The target, a thioredoxin domain-containing protein from Microbulbifer: MKITLVKKILADGSPCAKCRDVQQKLEENDQLRFIDQTLIADMRDEQSPGLQLARKYNVERAPFFVVEEEGREPQIYTVYFKLVKDVLQKKAEESKLAS

The starting binder, a 123-residue nanobody: QVQLQESGGGLVQPGGSLRLSCAASGDFSSIYRVGWYRQAPGHQRELVAVKYSGRTIEYTESVKGRFTISRDNARKMVYLQMNSLKPEDTAVYYCNAKGHRFEYYTILPAEYWGQGTQVTVSS

Predicted starting complex, target first:
Amino acid sequence: MKITLVKKILADGSPCAKCRDVQQKLEENDQLRFIDQTLIADMRDEQSPGLQLARKYNVERAPFFVVEEEGREPQIYTVYFKLVKDVLQKKAEESKLAS
Amino acid sequence: QVQLQESGGGLVQPGGSLRLSCAASGDFSSIYRVGWYRQAPGHQRELVAVKYSGRTIEYTESVKGRFTISRDNARKMVYLQMNSLKPEDTAVYYCNAKGHRFEYYTILPAEYWGQGTQVTVSS
Repeated sequence: MKITLVKKILADGSPCAKCRDVQQKLEENDQLRFIDQTLIADMRDEQSPGLQLARKYNVERAPFFVVEEEGREPQIYTVYFKLVKDVLQKKAEESKLAS
Repeated sequence: QVQLQESGGGLVQPGGSLRLSCAASGDFSSIYRVGWYRQAPGHQRELVAVKYSGRTIEYTESVKGRFTISRDNARKMVYLQMNSLKPEDTAVYYCNAKGHRFEYYTILPAEYWGQGTQVTVSS
């Protein structure tokens, strides 16, 4: 399983407020360990990898998560609490004193 | 990058106490998990204690109630307070940290190890 977080930088160069809120929740709940990479979608840079991924999955909102498992289609999460319920709670139970 | 250096090991009598220190250099704010591992001769390295940036702290069963991990962000330090030491606690103790590094719009996991400090509990 691979979990990618996509965060946005707005066209005026400022950070996305909702992205900051989700980052803080991940930190407070000790869930950063489950994020395999974070990609930045910089609205000022068409080549930024987060923006390329948003286009690939036709995602308009940020932040979002891409959850990849072998043998399954990628699952897109735009709601943090749904990612927690569907994915992160299970990973936390499996990972006590591990990694 | 982050570099880790342990200190505070030594020889101690059973029932004694030691405090291990781990000094970090570099971007310590990027670290979301600190930990202590130990390795005795002829054994695999084992996790002793871990502390996450949030509230999660975990200990291996044999040290619960005797060891306390802590982190000081201002001083860039990680500590292991070891009380009621036993001969079975004799090992090389390693500081470990997990965090993130930034590379061209990408943030990736990173892991760092200290060189170790010897703790010997005389029988």

The site spanned a helical patch of the target around Glu27, Leu32 and Arg33, the adjoining loop residues Asp30 and Asp36, a strand from Gln37 to Asp42, and Asp45, Ser48 and Pro49 beyond it. At the start, the binder's CDR1 and CDR2 met the helical patch, while CDR3 paired with the strand through backbone hydrogen bonds. Numbering is sequential along each chain and follows no antibody scheme.

All structures and outcomes here were predicted by a model, and none was checked by experiment. Each mutant was built on the best design so far, called the incumbent, and its edits came as a pair, so their separate effects could only be inferred.

Binding was evaluated for threonine 56 to serine with tyrosine 59 to arginine, which hurt predicted binding severely. The binder's Thr56 had hydrogen-bonded to and rested against target Asp30, while its Tyr59 only grazed target Leu97. Serine keeps the hydroxyl but lacks the methyl group, which may have mattered, although the mutant could not be placed reliably enough to tell.

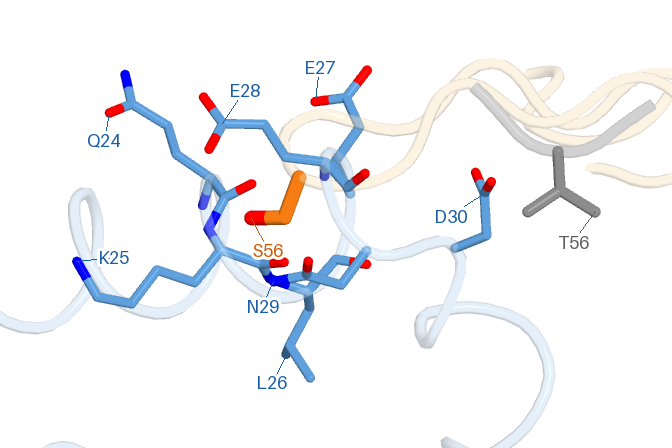
Threonine 56 to serine, overlaid on the earlier pose, with the old side chain gray, the new one orange and target residues Gln24 to Asp30 blue. Throughout, dashed lines are the polar contacts of just the one model drawn; only those that persist from model to model count as bonds in the text.

The mutant with threonine 56 to histidine and tyrosine 105 to lysine was set against the incumbent, and its predicted binding was inferior. His56 kept only the backbone hydrogen bond to target Asp30. Tyr105 had lain across target Ile40, Asp42, Asp45, Ser48 and Pro49; lysine formed a salt bridge with Asp42 but covered less of that surface and approached the like charge of target Arg44.

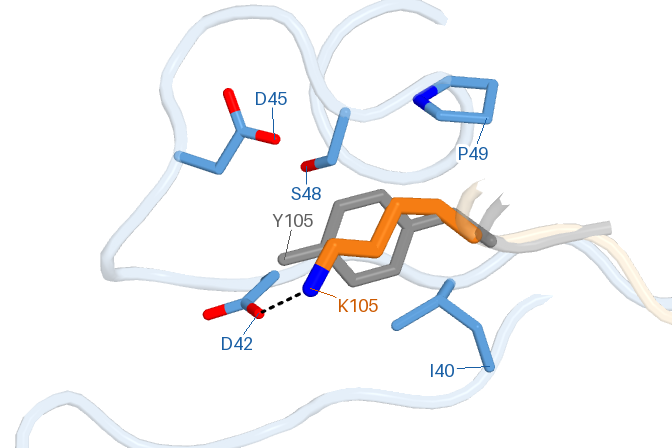
Tyrosine 105 to lysine, beside target Ile40, Asp42, Asp45, Ser48 and Pro49.

Assessed for binding, the mutant with glycine 54 to serine and proline 109 to asparagine was predicted to bind far less strongly than the incumbent. Gly54 had made a backbone hydrogen bond to target Asp30, and Pro109 had leaned on target Asp36. No dependable pose emerged. Glycine and proline both have unusual backbone preferences, so either replacement could have reshaped its loop.

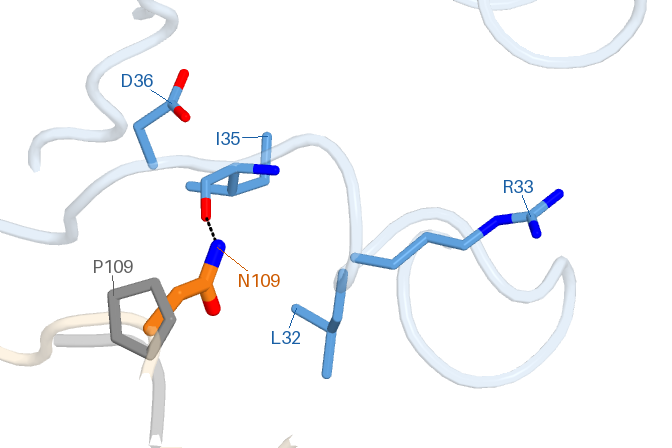
Proline 109 to asparagine, near target Leu32, Arg33, Ile35 and Asp36.

The binder with valine 50 to methionine and threonine 106 to valine was a stronger predicted hit than the incumbent, and both edits were carried forward. Val106 sat against target Leu39 as threonine had, and a methyl in place of a hydroxyl plausibly suited that nonpolar neighbour. Met50 made no lasting contact, and the binder's Leu47 left target Leu97, but an indirect benefit from methionine remained possible.

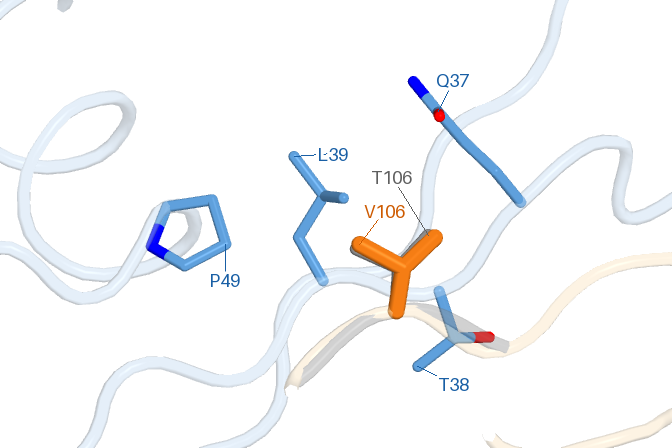
Threonine 106 to valine, with target Gln37, Thr38, Leu39 and Pro49.

Changing tyrosine 32 to glutamine and tyrosine 52 to glycine hurt predicted binding. Both rings had pressed against target Arg33, and neither replacement did. Binder residues 54 to 56 also lost their backbone hydrogen bonds to target Asp30, suggesting that the rings helped seat CDR2. The binder's own Arg33 gained a salt bridge to that aspartate but came up against the target's positively charged Arg33.

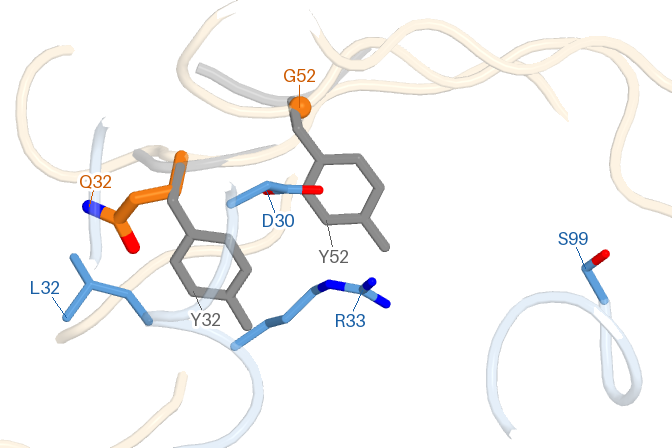
Tyrosine 32 to glutamine and tyrosine 52 to glycine, around target Asp30, Leu32 and Arg33.

Set against the incumbent, the mutant with tyrosine 52 to lysine and proline 109 to arginine was far inferior in modelled binding. The original residues had touched target Asp30, Arg33 and Asp36, while their replacements could not be located with confidence. Lysine may have been doubly costly, removing a ring and putting positive charge near target Arg33.

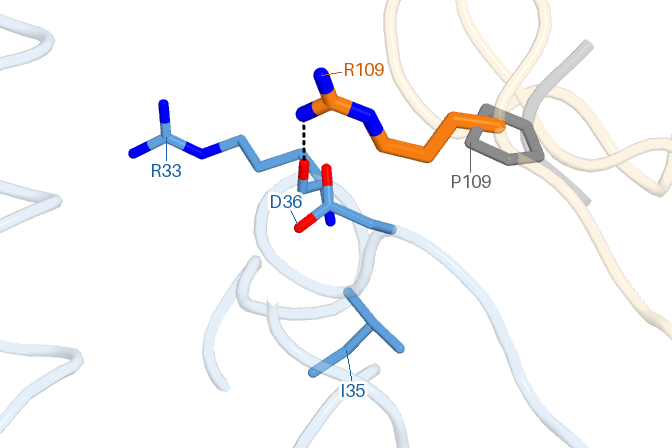
Proline 109 to arginine, near target Arg33, Ile35 and Asp36.

With arginine 33 to lysine and tyrosine 105 to proline, the binder was expected to bind much less strongly than the incumbent. Its residue 33 had no stable contact in either form. Pro105 retained a backbone hydrogen bond with target Ile40, but its side chain reached only target Pro49, making the loss of tyrosine's broad coverage the likelier cause.

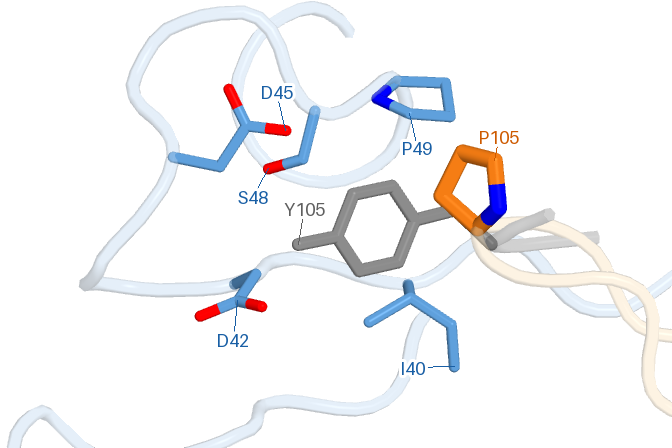
Tyrosine 105 to proline, with target Ile40, Asp42 and Pro49.

The binder with serine 53 to arginine and tyrosine 105 to arginine was a far weaker predicted hit. Arg53 only brushed target Glu27, against which serine had fitted. Arg105 formed salt bridges with target Asp42 and Asp45 but no longer lay against Ser48. Matching the charge of this acidic patch was apparently not enough to offset what the pair gave up.

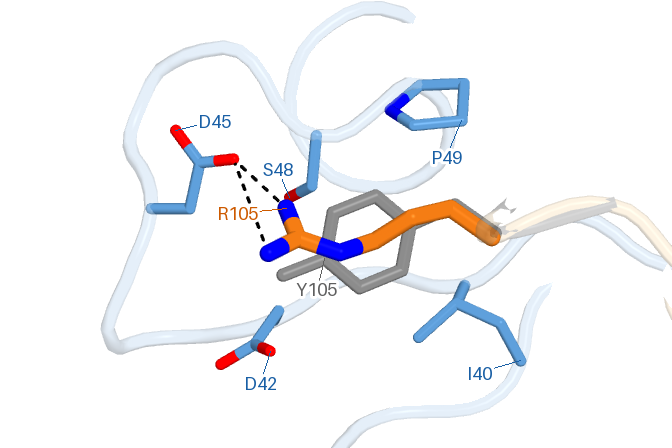
Tyrosine 105 to arginine, with target Asp42, Asp45 and Ser48.

Binding was computed for serine 53 to alanine with isoleucine 107 to proline, which hurt it greatly. Ser53 had touched target Glu27, and Ile107 had paired backbone to backbone with target Thr38. The mutant's placement was uncertain, but proline lacks an amide hydrogen and could well have disrupted that pairing.

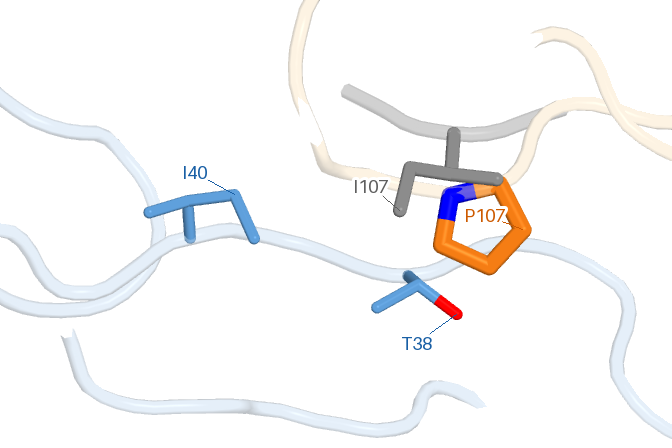
Isoleucine 107 to proline, overlaid on the earlier pose beside target Thr38 and Ile40.

The mutant with valine 106 to leucine and proline 109 to arginine was compared with the incumbent, and its predicted binding was inferior. Leucine, though larger, made only glancing contact with target Leu39, hinting that valine's compact, branched shape fitted better. Arg109 gained a salt bridge with target Asp36 and hydrogen bonds to the backbone of target Arg33 and Ile35, without rescuing the pair.

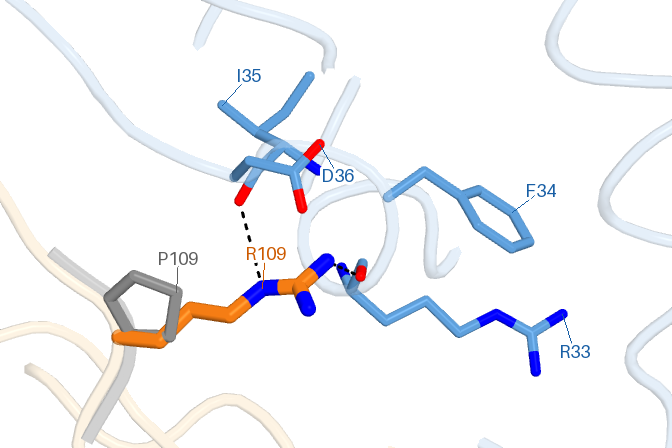
Proline 109 to arginine, alongside target Arg33 to Asp36.

The mutant with lysine 98 to glutamine and tyrosine 105 to histidine was predicted to bind less strongly than the incumbent. Binder residue 98 had no persistent contact before or after, and His105 kept all of tyrosine's partners, including the hydrogen bond to target Asp42. The contacts did not explain this loss.

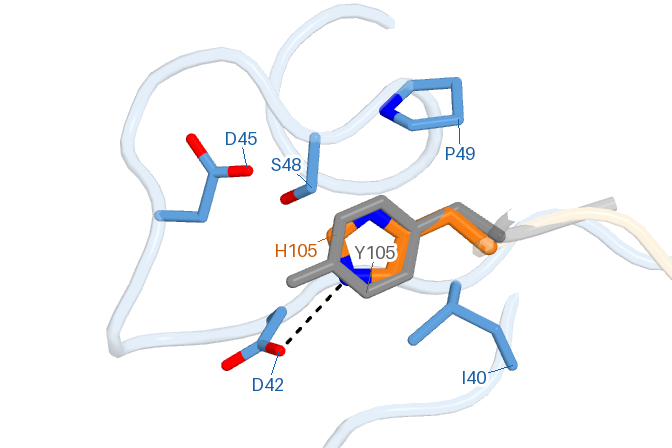
Tyrosine 105 to histidine, among target Ile40, Asp42, Asp45, Ser48 and Pro49.

The binder with tyrosine 32 to arginine and valine 106 to glycine was a much weaker hit in the prediction. No trustworthy complex was obtained. Arginine would have brought positive charge to where the ring met target Leu32 and Arg33, and glycine left no side chain for target Leu39; either could have been responsible.

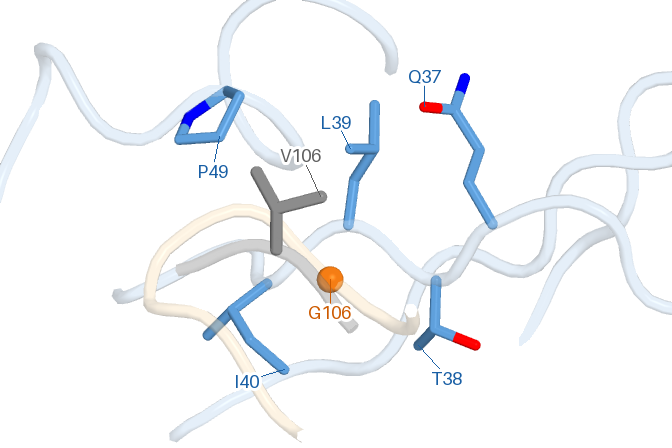
Valine 106 to glycine, overlaid on the earlier pose along target Gln37 to Ile40.

Changing tyrosine 52 to arginine and leucine 108 to tyrosine hurt predicted binding badly, and the pose was left unresolved. Leu108 had only skimmed target Asp36 and Gln37, whereas Tyr52 had engaged target Asp30 and Arg33. As with lysine at this position, repulsion from the target's arginine was a plausible cause.

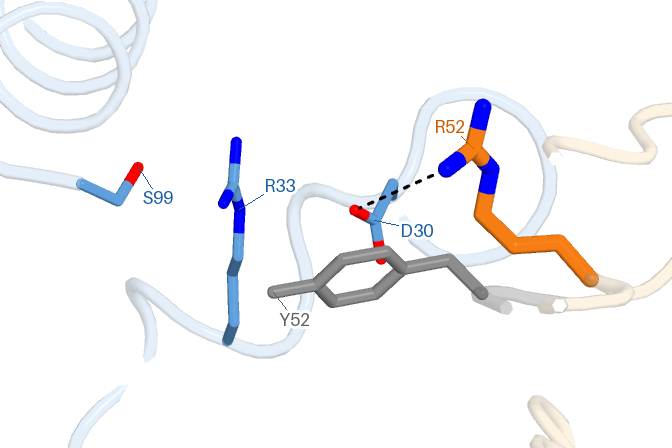
Tyrosine 52 to arginine, near target Asp30, Arg33 and Ser99.

Against the incumbent, the mutant with arginine 55 to tyrosine and leucine 108 to proline showed far inferior predicted binding. Arg55 had bonded to target Asp30 through its backbone, and Leu108 had made little contact, so the old side-chain contacts explained little, and the new pose was unreliable. Proline may have distorted CDR3 next to its strand pairing.

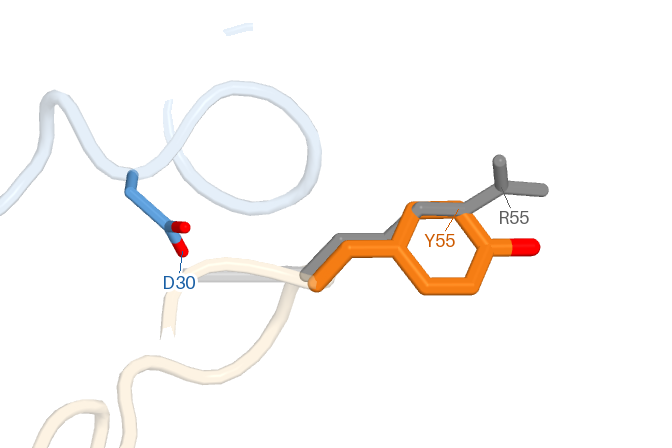
Arginine 55 to tyrosine, overlaid on the earlier pose beside target Asp30.

The mutant with arginine 55 to proline and tyrosine 104 to glycine was predicted to bind more strongly than the incumbent, and it took over with both edits. Pro55 gave up the backbone hydrogen bond and lightly touched target Glu28 and Asp30, while binder residue 104 had no consistent contact in either form. These contacts did not account for the gain; more favorable loop shapes were one possibility.

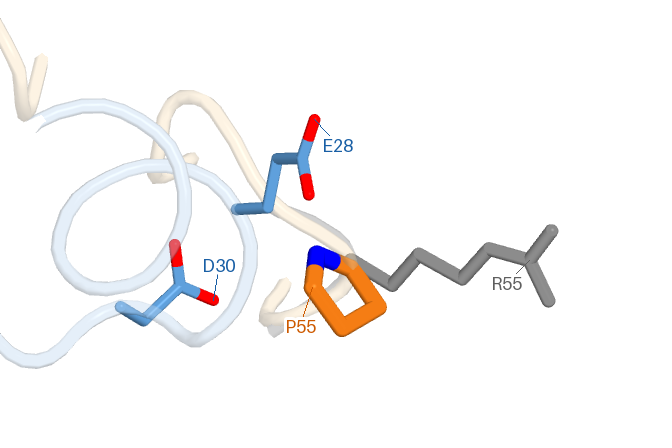
Arginine 55 to proline, near target Glu28 and Asp30.

The binder with tyrosine 105 to tryptophan and isoleucine 107 to threonine was a weaker predicted hit than the new incumbent. Tryptophan reached target Gln47 but lost the hydrogen bonds that tyrosine now made to target Asp42 and Asp45. Thr107 kept the backbone pairing with target Thr38 but not the side-chain packing. Both losses may have contributed.

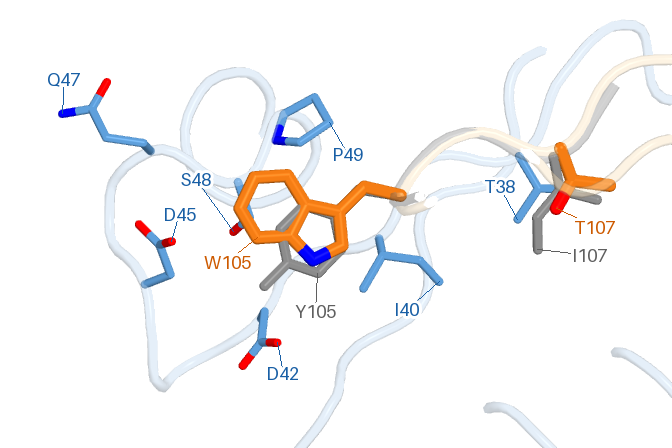
Tyrosine 105 to tryptophan and isoleucine 107 to threonine, with target Thr38, Asp42, Asp45 and Gln47.

Binding was evaluated for serine 53 to threonine with isoleucine 107 to tyrosine, which neither clearly helped nor hurt in the prediction, so the incumbent stayed. Thr53 traded packing against target Glu27 for a hydrogen bond to its backbone. Tyr107 held on to target Thr38 and extended to Ile40, and the binder's His100 bonded to the backbone of target Ile35. The added contacts brought no evident net benefit.

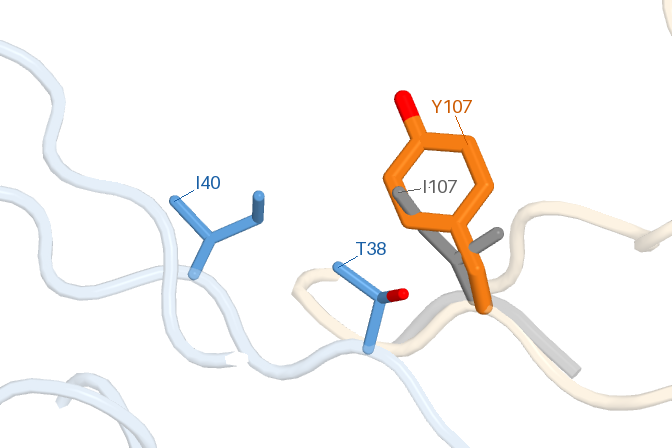
Isoleucine 107 to tyrosine, beside target Thr38 and Ile40.

The mutant with tyrosine 32 to valine and isoleucine 107 to leucine was set against the incumbent, and its computed binding was far inferior. Val32 still met target Leu32 and Arg33, Leu107 still paired with target Thr38, and CDR2 even gained hydrogen bonds to target Glu27. Nothing in these contacts explained so large a drop.

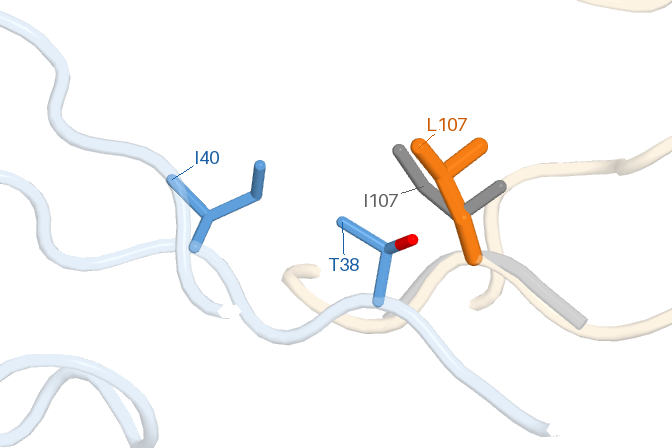
Isoleucine 107 to leucine, beside target Thr38 and Ile40.

With phenylalanine 102 to alanine and isoleucine 107 to glutamate, the binder was predicted to bind more strongly than the incumbent, and both edits were kept. Glu107 preserved the pairing and packing with target Thr38 and added a salt bridge to target Lys7, while the binder's His100 bonded to the backbone of target Ile35. Neither Phe102 nor Ala102 steadily touched the target, so the salt bridge was the readiest explanation, though it was not tested alone.

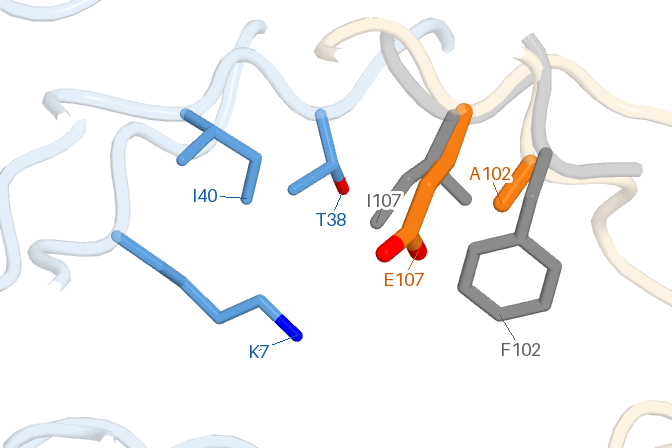
Isoleucine 107 to glutamate and phenylalanine 102 to alanine, with target Lys7, Thr38 and Ile40.

That mutant was the best design overall: QVQLQESGGGLVQPGGSLRLSCAASGDFSSIYRVGWYRQAPGHQRELVAMKYSGPTIEYTESVKGRFTISRDNARKMVYLQMNSLKPEDTAVYYCNAKGHRAEGYVELPAEYWGQGTQVTVSS

It differed from the start by Met50, Pro55, Ala102, Gly104, Val106 and Glu107. Its interface was modelled with confidence, and its predicted binding was far better than that of the starting nanobody.

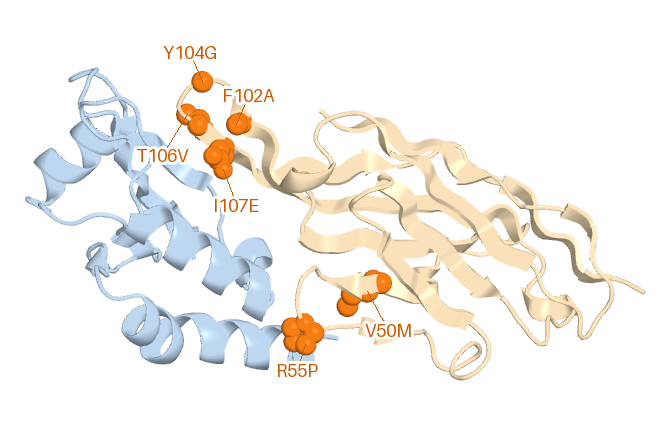
The whole final complex, with the target pale blue, the binder pale orange and side chains that differ from the start as orange spheres.

The predictions favored a binder whose CDR3 paired with the target strand, using the backbone of residues 105 and 107 to hold target Ile40 and Thr38. At binder position 105 they favored tyrosine, which combined broad packing with hydrogen bonds to target Asp42 and Asp45; every mutant that replaced it fared worse. The best design also had a small, branched, nonpolar residue at 106 for target Leu39 and an acidic one at 107 for target Lys7. At the helical patch, the predictions favored keeping binder Tyr32 and Tyr52 against target Arg33, and binder Gly54 and Thr56 on target Asp30, with binder Pro109 resting on target Asp36 nearby.

With the caution that all edits came in pairs, the predictions argued against positive charge at binder positions 32, 52, 53 and 105, against glycine or leucine at 106, and against proline at 105, 107 or 108, although proline was accommodated at 55. A new salt bridge accompanied a predicted gain only where the existing packing and backbone pairing survived.